# Editing a minibinder against a Chloroflexota ribonuclease P protein component

Target, the ribonuclease P protein component from Chloroflexota: MYKTIKKTVEFKSVHSLNYGYSSRYMRVKIKNNSQISTRVGYSISKKIGTAVTRNLVKRRLKNIIGDFKLKPGWDIVVVARVGIRDTSYDELVEDLKRICSKLDLFQ

Starting binder: MPPLSERSSLDQFKWHVADQADAVEDEIYRAKQRAKRGGGGARRALRRLKREHRAALMRFFEEVKSQLASEADQREALEFVLEDRRRL

In silico complex, binder last:
């Protein structure tokens, strides 16, 4: 389980970067941090759905990423796209695996 | 970790489409909320915004498709744009 990025300044720092990969379900942005632990932020705007829907999406993303063995030292921001509402859990797993592989984030 | 300049043309295309879409989709969401509460002016503004974004997506694909590495990449880029258009 990775620590969640909660501080506004840290979240904005990763959001300002133009490094990452995009799919029809999400955009993933990363920044090397000055720390050992990898941390993950989730940006799920109101356009995605109701609070219930947004909490479900966030929980799925956290559960999937929590099972990954990722390299230390990264701040990762996952930005949900509207298409994420229509995807199955298994498709989301494969999408995140593909993106993390392209970003060379797996140990 | 590869730098941004080493991403494939297809991955750069998808990044650009998704980045532009993020801001426009927020505006579309806000326009939808106004249209639920408002009259014909709000609904017309929403329709115009969707039309303009859909057209912009197709123009961008047409402008850059010859720069994609293969026909398979061109097909994938088109599918990516069409899916975004459908979801508007």
């Amino acid at each position: 389980m990775y620590k969640t990025i909660k501080k506004t300044v840290e979240f904005k720092s990763v959001h300002s970067l133009n490094y990452g990969y995009s799919s029809r379900y999400m955009r993933v942005k990363i920044k090397n941090n000055s720390q050992i632990s990898t941390r993950v932020g989730y940006s799920i705007s109101k356009k995605i759905g109701t609070a219930v829907t947004r909490n479900l999406v966030k929980r799925r993303l956290k559960n999937i990423i929590g099972d990954f063995k990722l390299k230390p030292g990264w701040d990762i921001v996952v930005v949900a796209r509207v298409g994420i509402r229509d995807t199955s859990y298994d498709e989301l797993v494969e999408d995140l695996k593909r993106i993390c592989s392209k970003l060379d984030l797996f140990q | 970790m590869p730098p941004l300049s080493e991403r494939s043309s297809l991955d750069q295309f998808k990044w650009h489409v998704a980045d532009q879409a993020d801001a426009v989709e927020d505006e579309i969401y806000r326009a939808k909320q106004r249209a639920k509460r408002g009259g014909g002016g709000a609904r017309r503004a929403l329709r115009r915004l969707k039309r303009e974004h859909r057209a912009a997506l197709m123009r961008f694909f047409e402008e850059v498709k010859s720069q994609l590495a293969s026909e398979a990449d061109q097909r994938e880029a088109l599918e990516f744009v069409l899916e975004d258009r459908r979801r508007l």

All structures and changes in binding described here are computed, not measured.

## R87E

The starting binder is the first template. Its Arg87, in helix 3, forms a salt bridge with target Asp86, rests against target Gly83 and lies near the like-charged target Arg24. Reversing this charge seems, in the prediction, to hurt binding. Glu87 still touches Gly83 but now puts a negative charge beside Asp86, so an attraction has probably become a repulsion. The template stays.

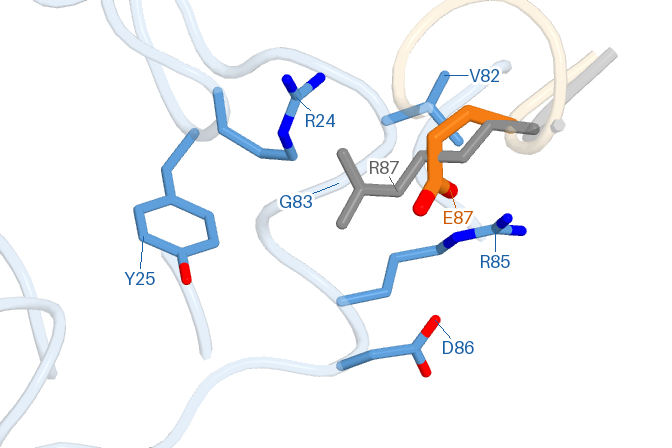
R87E near target Arg24, Gly83 and Asp86, with the old side chain gray, the new one orange and target residues blue. Each close-up shows one of several predicted models, with close polar atoms joined by dashes; the text follows the consensus of the predictions, so the two can differ.

## L4M/D22P/D26E/E83L

Binder Leu4 lies against target Asn18 and Tyr19, and binder Glu83 against target Arg24. In helix 1, Asp22 and Asp26 both pair with target Lys47, and Asp22 also with target Arg27. Given these edits, the binder is predicted to bind far worse. No reliable complex emerges, and the edits are dropped. Proline at 22 removes a well-connected acid and could distort the helix, but its effect cannot be separated from the others.

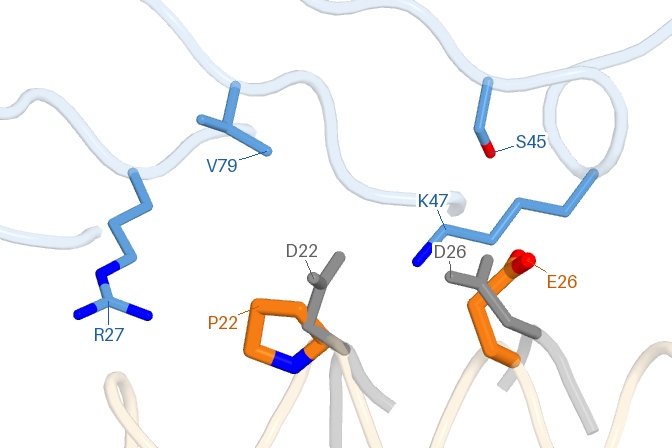
D22P and D26E with target Arg27, Ser45, Lys47 and Val79.

## E83P

Binder Glu83, in helix 3, leans on target Arg24. With proline here, predicted binding gets worse. Pro83 hardly reaches Arg24, binder Leu4 loses target Asn18 and Tyr19, and binder Asp22 trades target Lys47 for Arg81. Losing an acid beside an arginine, along with strain on the helix, is a plausible cause. The template is unchanged.

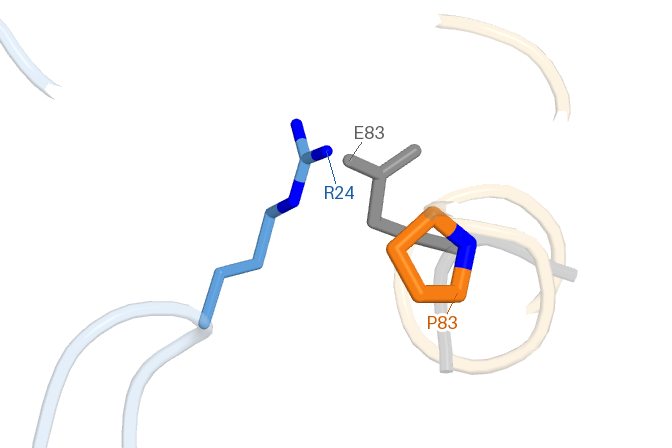
E83P beside target Arg24.

## K14Q/D26N/Y29P/F80V

In the binder, Lys14 grazes target Ser22, Asp26 pairs with target Lys47, Tyr29 lies against target Lys46 and Lys47, and Phe80 covers target Ser23 and Arg24. This variant binds far worse in the model and is discarded. It has no dependable pose to inspect. It loses an acid and two aromatic rings while adding a proline to helix 1, and any of these could contribute.

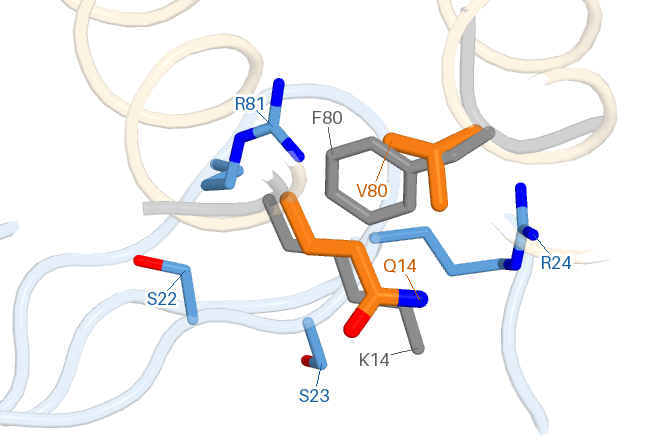
F80V and K14Q, with the variant laid onto the template's pose, near target Ser22, Ser23, Arg24 and Arg81.

## E25Q

Binder Glu25, in helix 1, lies against target Lys47 and forms a salt bridge with it. The E25Q variant is predicted to bind more strongly, and it becomes the template.

Gln25 gives up the salt bridge but still touches Lys47 and also reaches target Val82, as binder Arg87 now does. Binder Asp22 shifts its salt bridge from Lys47 to target Arg81, a shift also seen with E83P and so no guarantee of improvement. Because binder Asp26 still pairs with Lys47, the charge at 25 may be dispensable, and a neutral amide may sit more comfortably beside a valine.

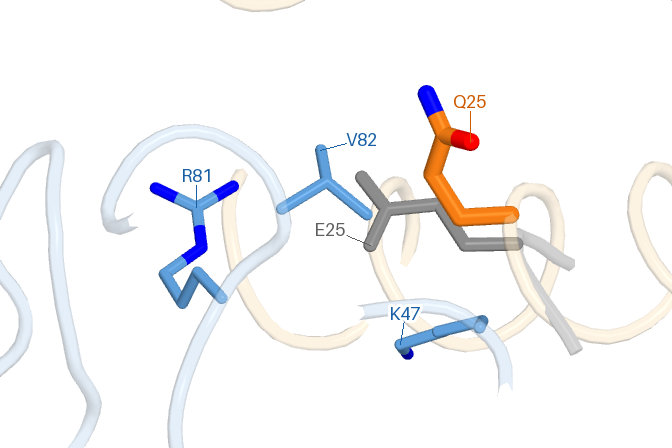
E25Q with target Lys47, Arg81 and Val82.

## D26W

Binder Asp26 touches target Lys47 and supplies its remaining salt bridge. In the prediction, tryptophan here appears to hurt binding badly. The model finds no trustworthy docked arrangement. The likely reasons are that Lys47 loses its acidic partner and that a bulky indole crowds the site. Asp26 stays.

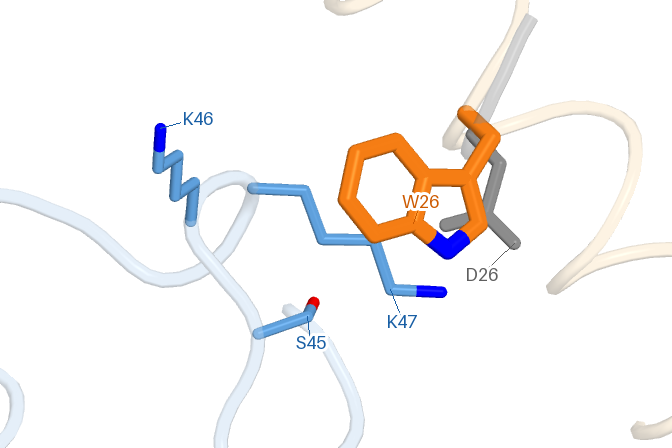
D26W with target Ser45, Lys46 and Lys47.

## P2R

Binder Pro2, in the N-terminal loop, only brushes target Leu103. Given arginine here, the binder is expected to bind much as before. Arg2 merely grazes target Asp104, with no salt bridge, which suggests that this side chain contributes little. The template keeps Pro2.

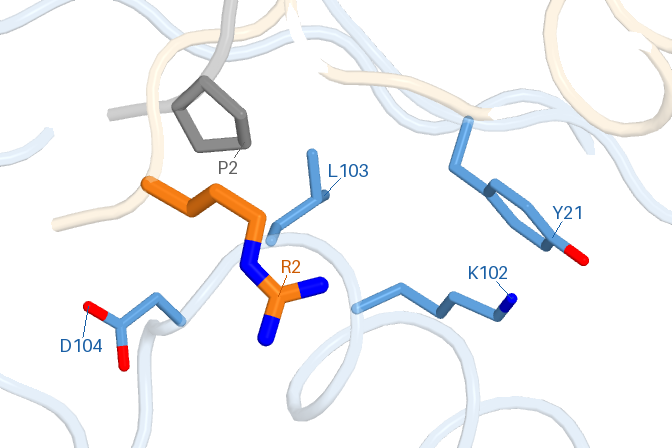
P2R near target Tyr21, Lys102, Leu103 and Asp104.

## E83K

Binder Glu83 still rests on target Arg24. When it becomes lysine, predicted binding gets much worse. Lys83 keeps the contact but sets a positive charge against the arginine, so repulsion is the likely cause. Elsewhere, binder Pro2 gains a backbone hydrogen bond to target Tyr19, and binder Asp19 no longer lies against target Arg27. The edit is not kept.

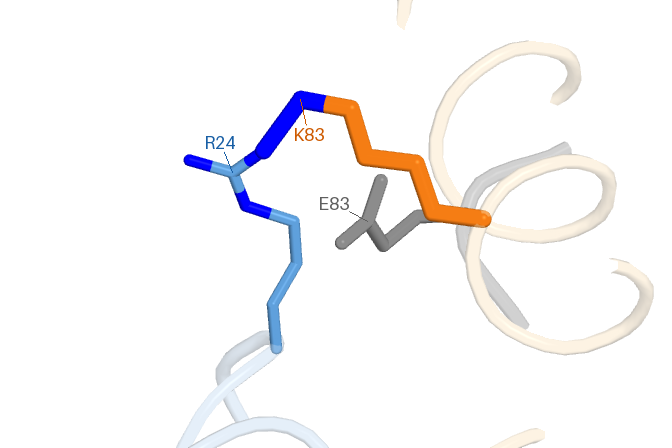
E83K beside target Arg24.

## P3A/W15M/Y29M/F80W

Binder Trp15 hydrogen-bonds to target Asn18 and spreads over target Gly20, Tyr21 and Lys29. Binder Tyr29 touches target Lys46 and Lys47, binder Phe80 covers target Ser23 and Arg24, and binder Pro3 skims target Tyr19. The variant binds far worse in the model and is set aside.

Met15 retains only Gly20, Met29 retains only Lys47, and Ala3 has no lasting contact, while Trp80 keeps the partners of Phe80. Salt bridges gained by binder Asp19 and Asp22 do not rescue the variant. Losing the broad ring at 15 is the leading suspect, though that edit is not isolated.

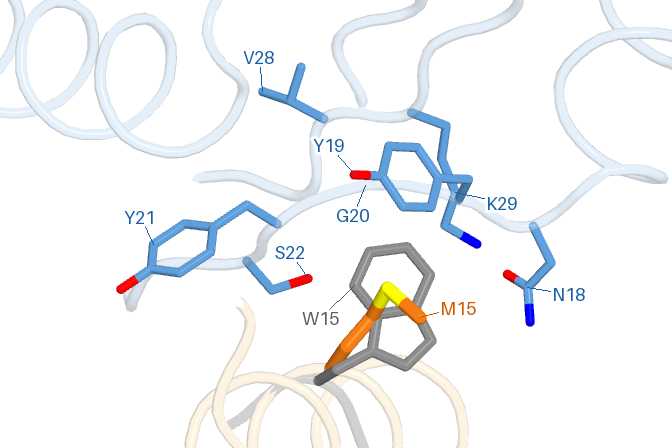
W15M with target Asn18, Tyr19, Gly20, Tyr21 and Lys29.

## L4A/Q25R/F80L/R87K

Binder Leu4 lightly touches target Asn18 through Gly20, and binder Gln25 meets target Lys47 and Val82. In helix 3, Phe80 covers target Ser23 and Arg24, while Arg87 lies along target Val82 and Gly83 and pairs with target Asp86. The model suggests that this variant binds much less strongly. It yields no credible complex and is dropped. Arginine at 25 could repel Lys47, but the other edits may be just as responsible.

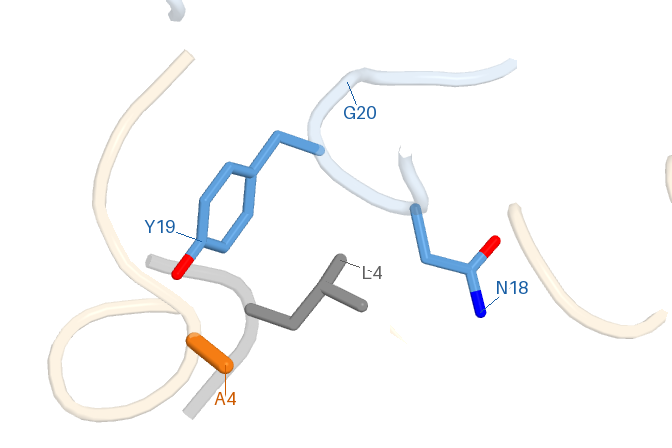
L4A, with the variant laid onto the template's pose, near target Asn18, Tyr19 and Gly20.

## P2R/P3S/S66G/E83D

Binder Pro2 and Pro3 graze target Leu103 and Tyr19, respectively. Binder Ser66, in helix 2, has no consistent target contact, and binder Glu83 touches target Arg24 without a salt bridge. Together these edits seem to help predicted binding, and all four enter the template.

Asp83 keeps the contact with Arg24 and adds a salt bridge, although binder Arg87 now also lies near that arginine. Ser3 only skims Tyr19, and neither Arg2 nor Gly66 holds a target contact. The shorter acid is the most plausible source of the gain, and P2R alone made little difference, but no variant tests E83D by itself.

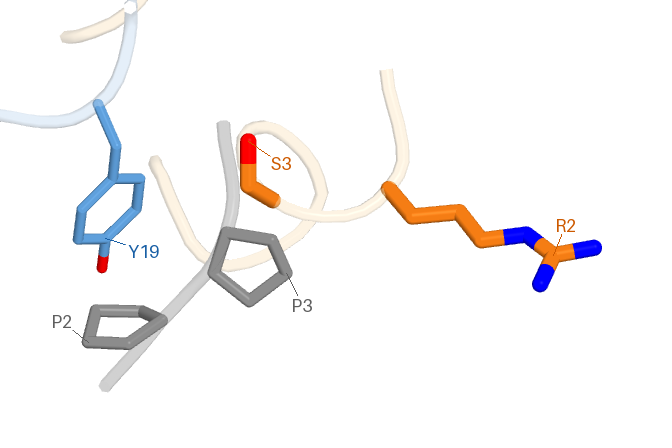
P2R and P3S near target Tyr19, with the old binder laid onto the new pose.

## R87Y

Binder Arg87 pairs with target Asp86, touches target Val82 and Gly83, and sits near target Arg24. Given tyrosine here, the binder is expected to bind worse. Tyr87 lies against Val82, Gly83 and Asp86 and hydrogen-bonds to Asp86. That neutral bond apparently does not make up for the salt bridge, even with the like charge near Arg24 gone. Arg87 stays.

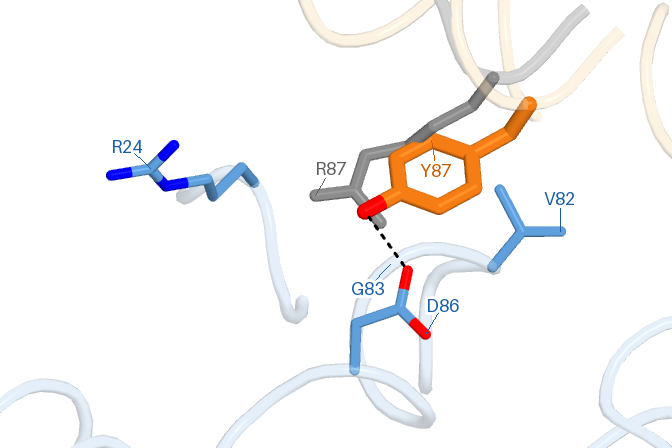
R87Y with target Arg24, Val82, Gly83 and Asp86.

## E79A

Binder Glu79, in helix 3, makes no persistent contact with the target. With alanine in its place, predicted binding stays about where it was. Ala79 makes no such contact either, so the position probably lies outside the binding surface. The template is unchanged.

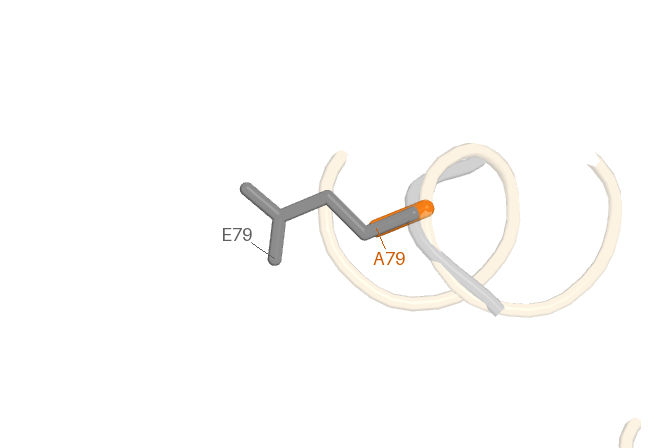
E79A, with no target residue close enough to be drawn.

## D84S

Binder Asp84, in helix 3, forms a salt bridge with target Arg81. The D84S variant binds worse in the model and is not kept. Ser84 offers Arg81 only a hydrogen bond, and neighboring Asp83 loses its salt bridge to target Arg24. The charge at 84 likely helps seat this stretch of helix against the target's arginines.

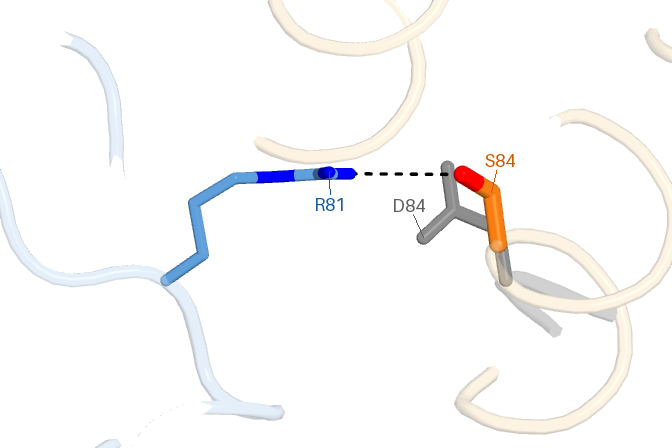
D84S beside target Arg81.

## D19W

Binder Asp19, in helix 1, pairs with target Arg27. The D19W variant is predicted to bind much less strongly. No convincing bound pose is found, and Asp19 stays. The edit removes a salt bridge and adds a large ring midway along the binding helix, where there may be no room for it.

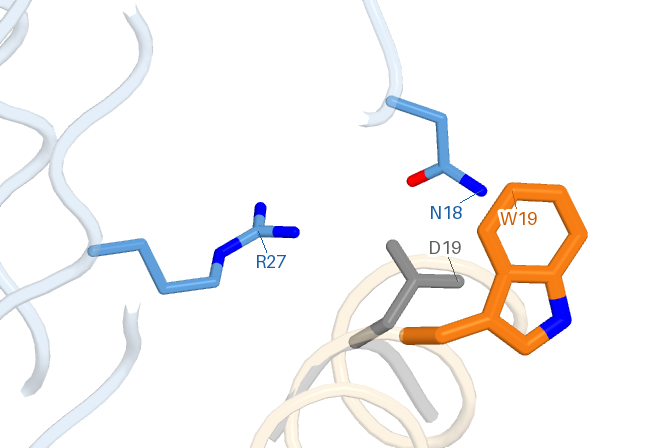
D19W, with the variant laid onto the template's pose, near target Asn18 and Arg27.

## D11M/K14N/A18Q/R86Y

In helix 1, Asp11 touches target Tyr21 and pairs with target Lys102, Lys14 grazes target Ser22, and Ala18 fits against target Arg27 and Arg81. Binder Arg86 lies near target Arg24. In the prediction, these edits seem to hurt binding severely. The variant has no reliable pose and is discarded. The lost acid at 11 or crowding at 18 could explain this, but neither is tested alone.

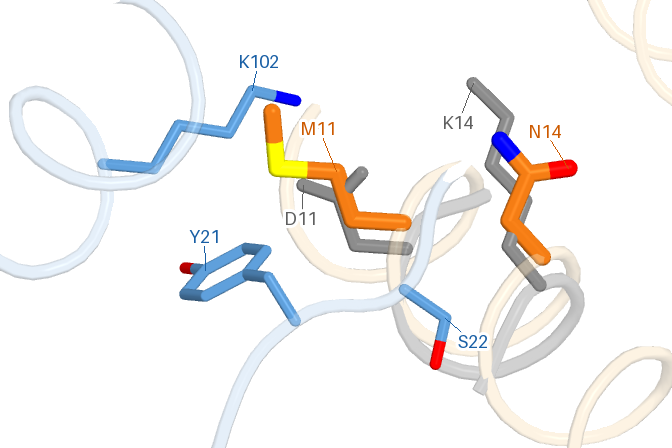
D11M and K14N, with the variant laid onto the template's pose, near target Tyr21, Ser22 and Lys102.

## K14H/D19E/R54K/R87Y

Binder Lys14 brushes target Ser22, and binder Arg54, in helix 2, has no stable target contact. Binder Asp19 and Arg87 pair with target Arg27 and Asp86, respectively. With these edits, the binder is expected to bind about the same, so the template stays.

His14 and Lys54 remain peripheral. Glu19 exchanges the salt bridge for a hydrogen bond to target Asn18, and Tyr87 again hydrogen-bonds to Asp86. Binder Asp22 and Phe80 gain contact with target Arg27 and Arg81, respectively. Since R87Y alone is unfavorable, something here seems to compensate, though the contacts do not settle what. The result also suggests that D19W suffers from more than its lost salt bridge.

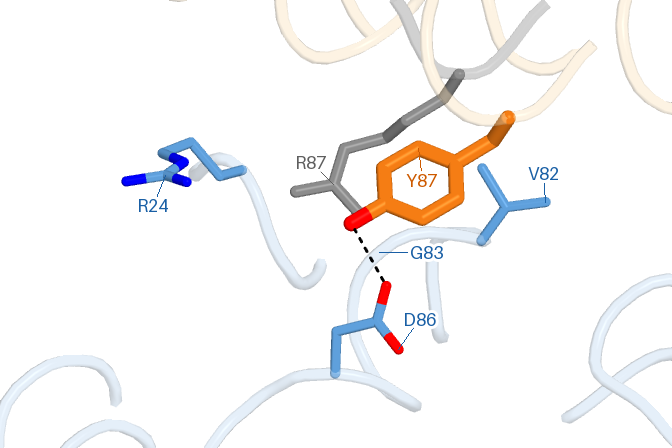
R87Y in this combination, with target Arg24, Val82, Gly83 and Asp86.

## D84E

Binder Asp84 pairs with target Arg81. When it is lengthened to glutamate, predicted binding holds roughly steady. Glu84 keeps the salt bridge, while binder Ser5 gains hydrogen bonds to target Tyr19 and binder Arg87 loses target Val82. Alongside D84S, this suggests that charge matters more than length here. The template keeps Asp84.

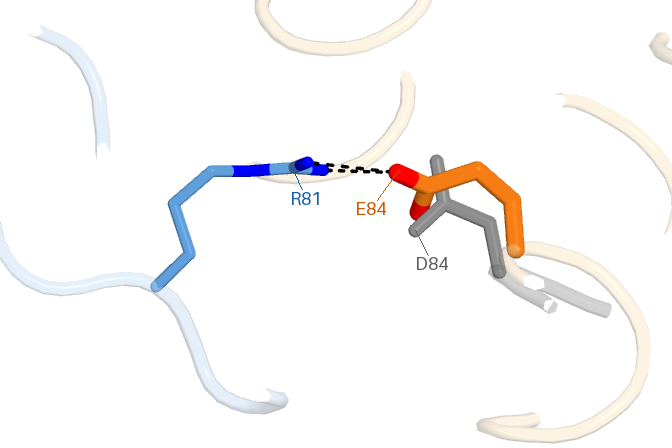
D84E beside target Arg81.

## The resulting design and the target's preferences

The best design carries P2R/P3S/E25Q/S66G/E83D. It is predicted to bind better than the starting binder, with a confidently modelled interface.

Its sequence: MRSLSERSSLDQFKWHVADQADAVQDEIYRAKQRAKRGGGGARRALRRLKREHRAALMRFFEEVKGQLASEADQREALEFVLDDRRRL

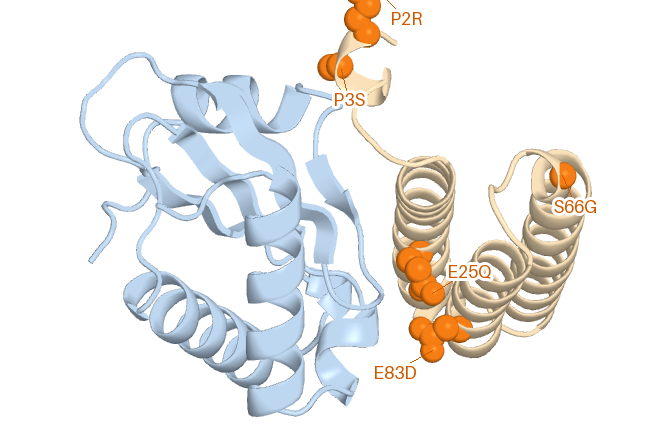
The whole final complex, with the target pale blue, the binder pale orange and side chains that differ from the start as orange spheres.

The predictions favor a binder that meets this positively charged surface with well-placed acids from helices 1 and 3. The clearest cases are binder Asp26 against target Lys47, an acid at 83 against target Arg24, and aspartate or glutamate at 84 against target Arg81. At 83, aspartate may be the better length. Binder Asp11 pairs with target Lys102, Asp19 with target Arg27, and Asp22 with target Arg27 and Arg81, though 11 and 22 are changed only in combinations.

Acids are not favored everywhere. Binder position 25 does better with neutral glutamine between target Lys47 and Val82, and position 87 prefers arginine facing target Asp86.

The modelled interface also rests on binder Trp15 across target Asn18 to Tyr21, Tyr29 against target Lys46 and Lys47, Phe80 over target Ser23 and Arg24, and small Ala18 against target Arg27 and Arg81. These look worth preserving, although none is tested alone. Binder positions 2 and 79 appear tolerant.

The predictions argue against tryptophan at 19 or 26, lysine or proline at 83, serine at 84 and glutamate at 87. Prolines within helix 1 also look risky, on the weaker evidence of combined edits.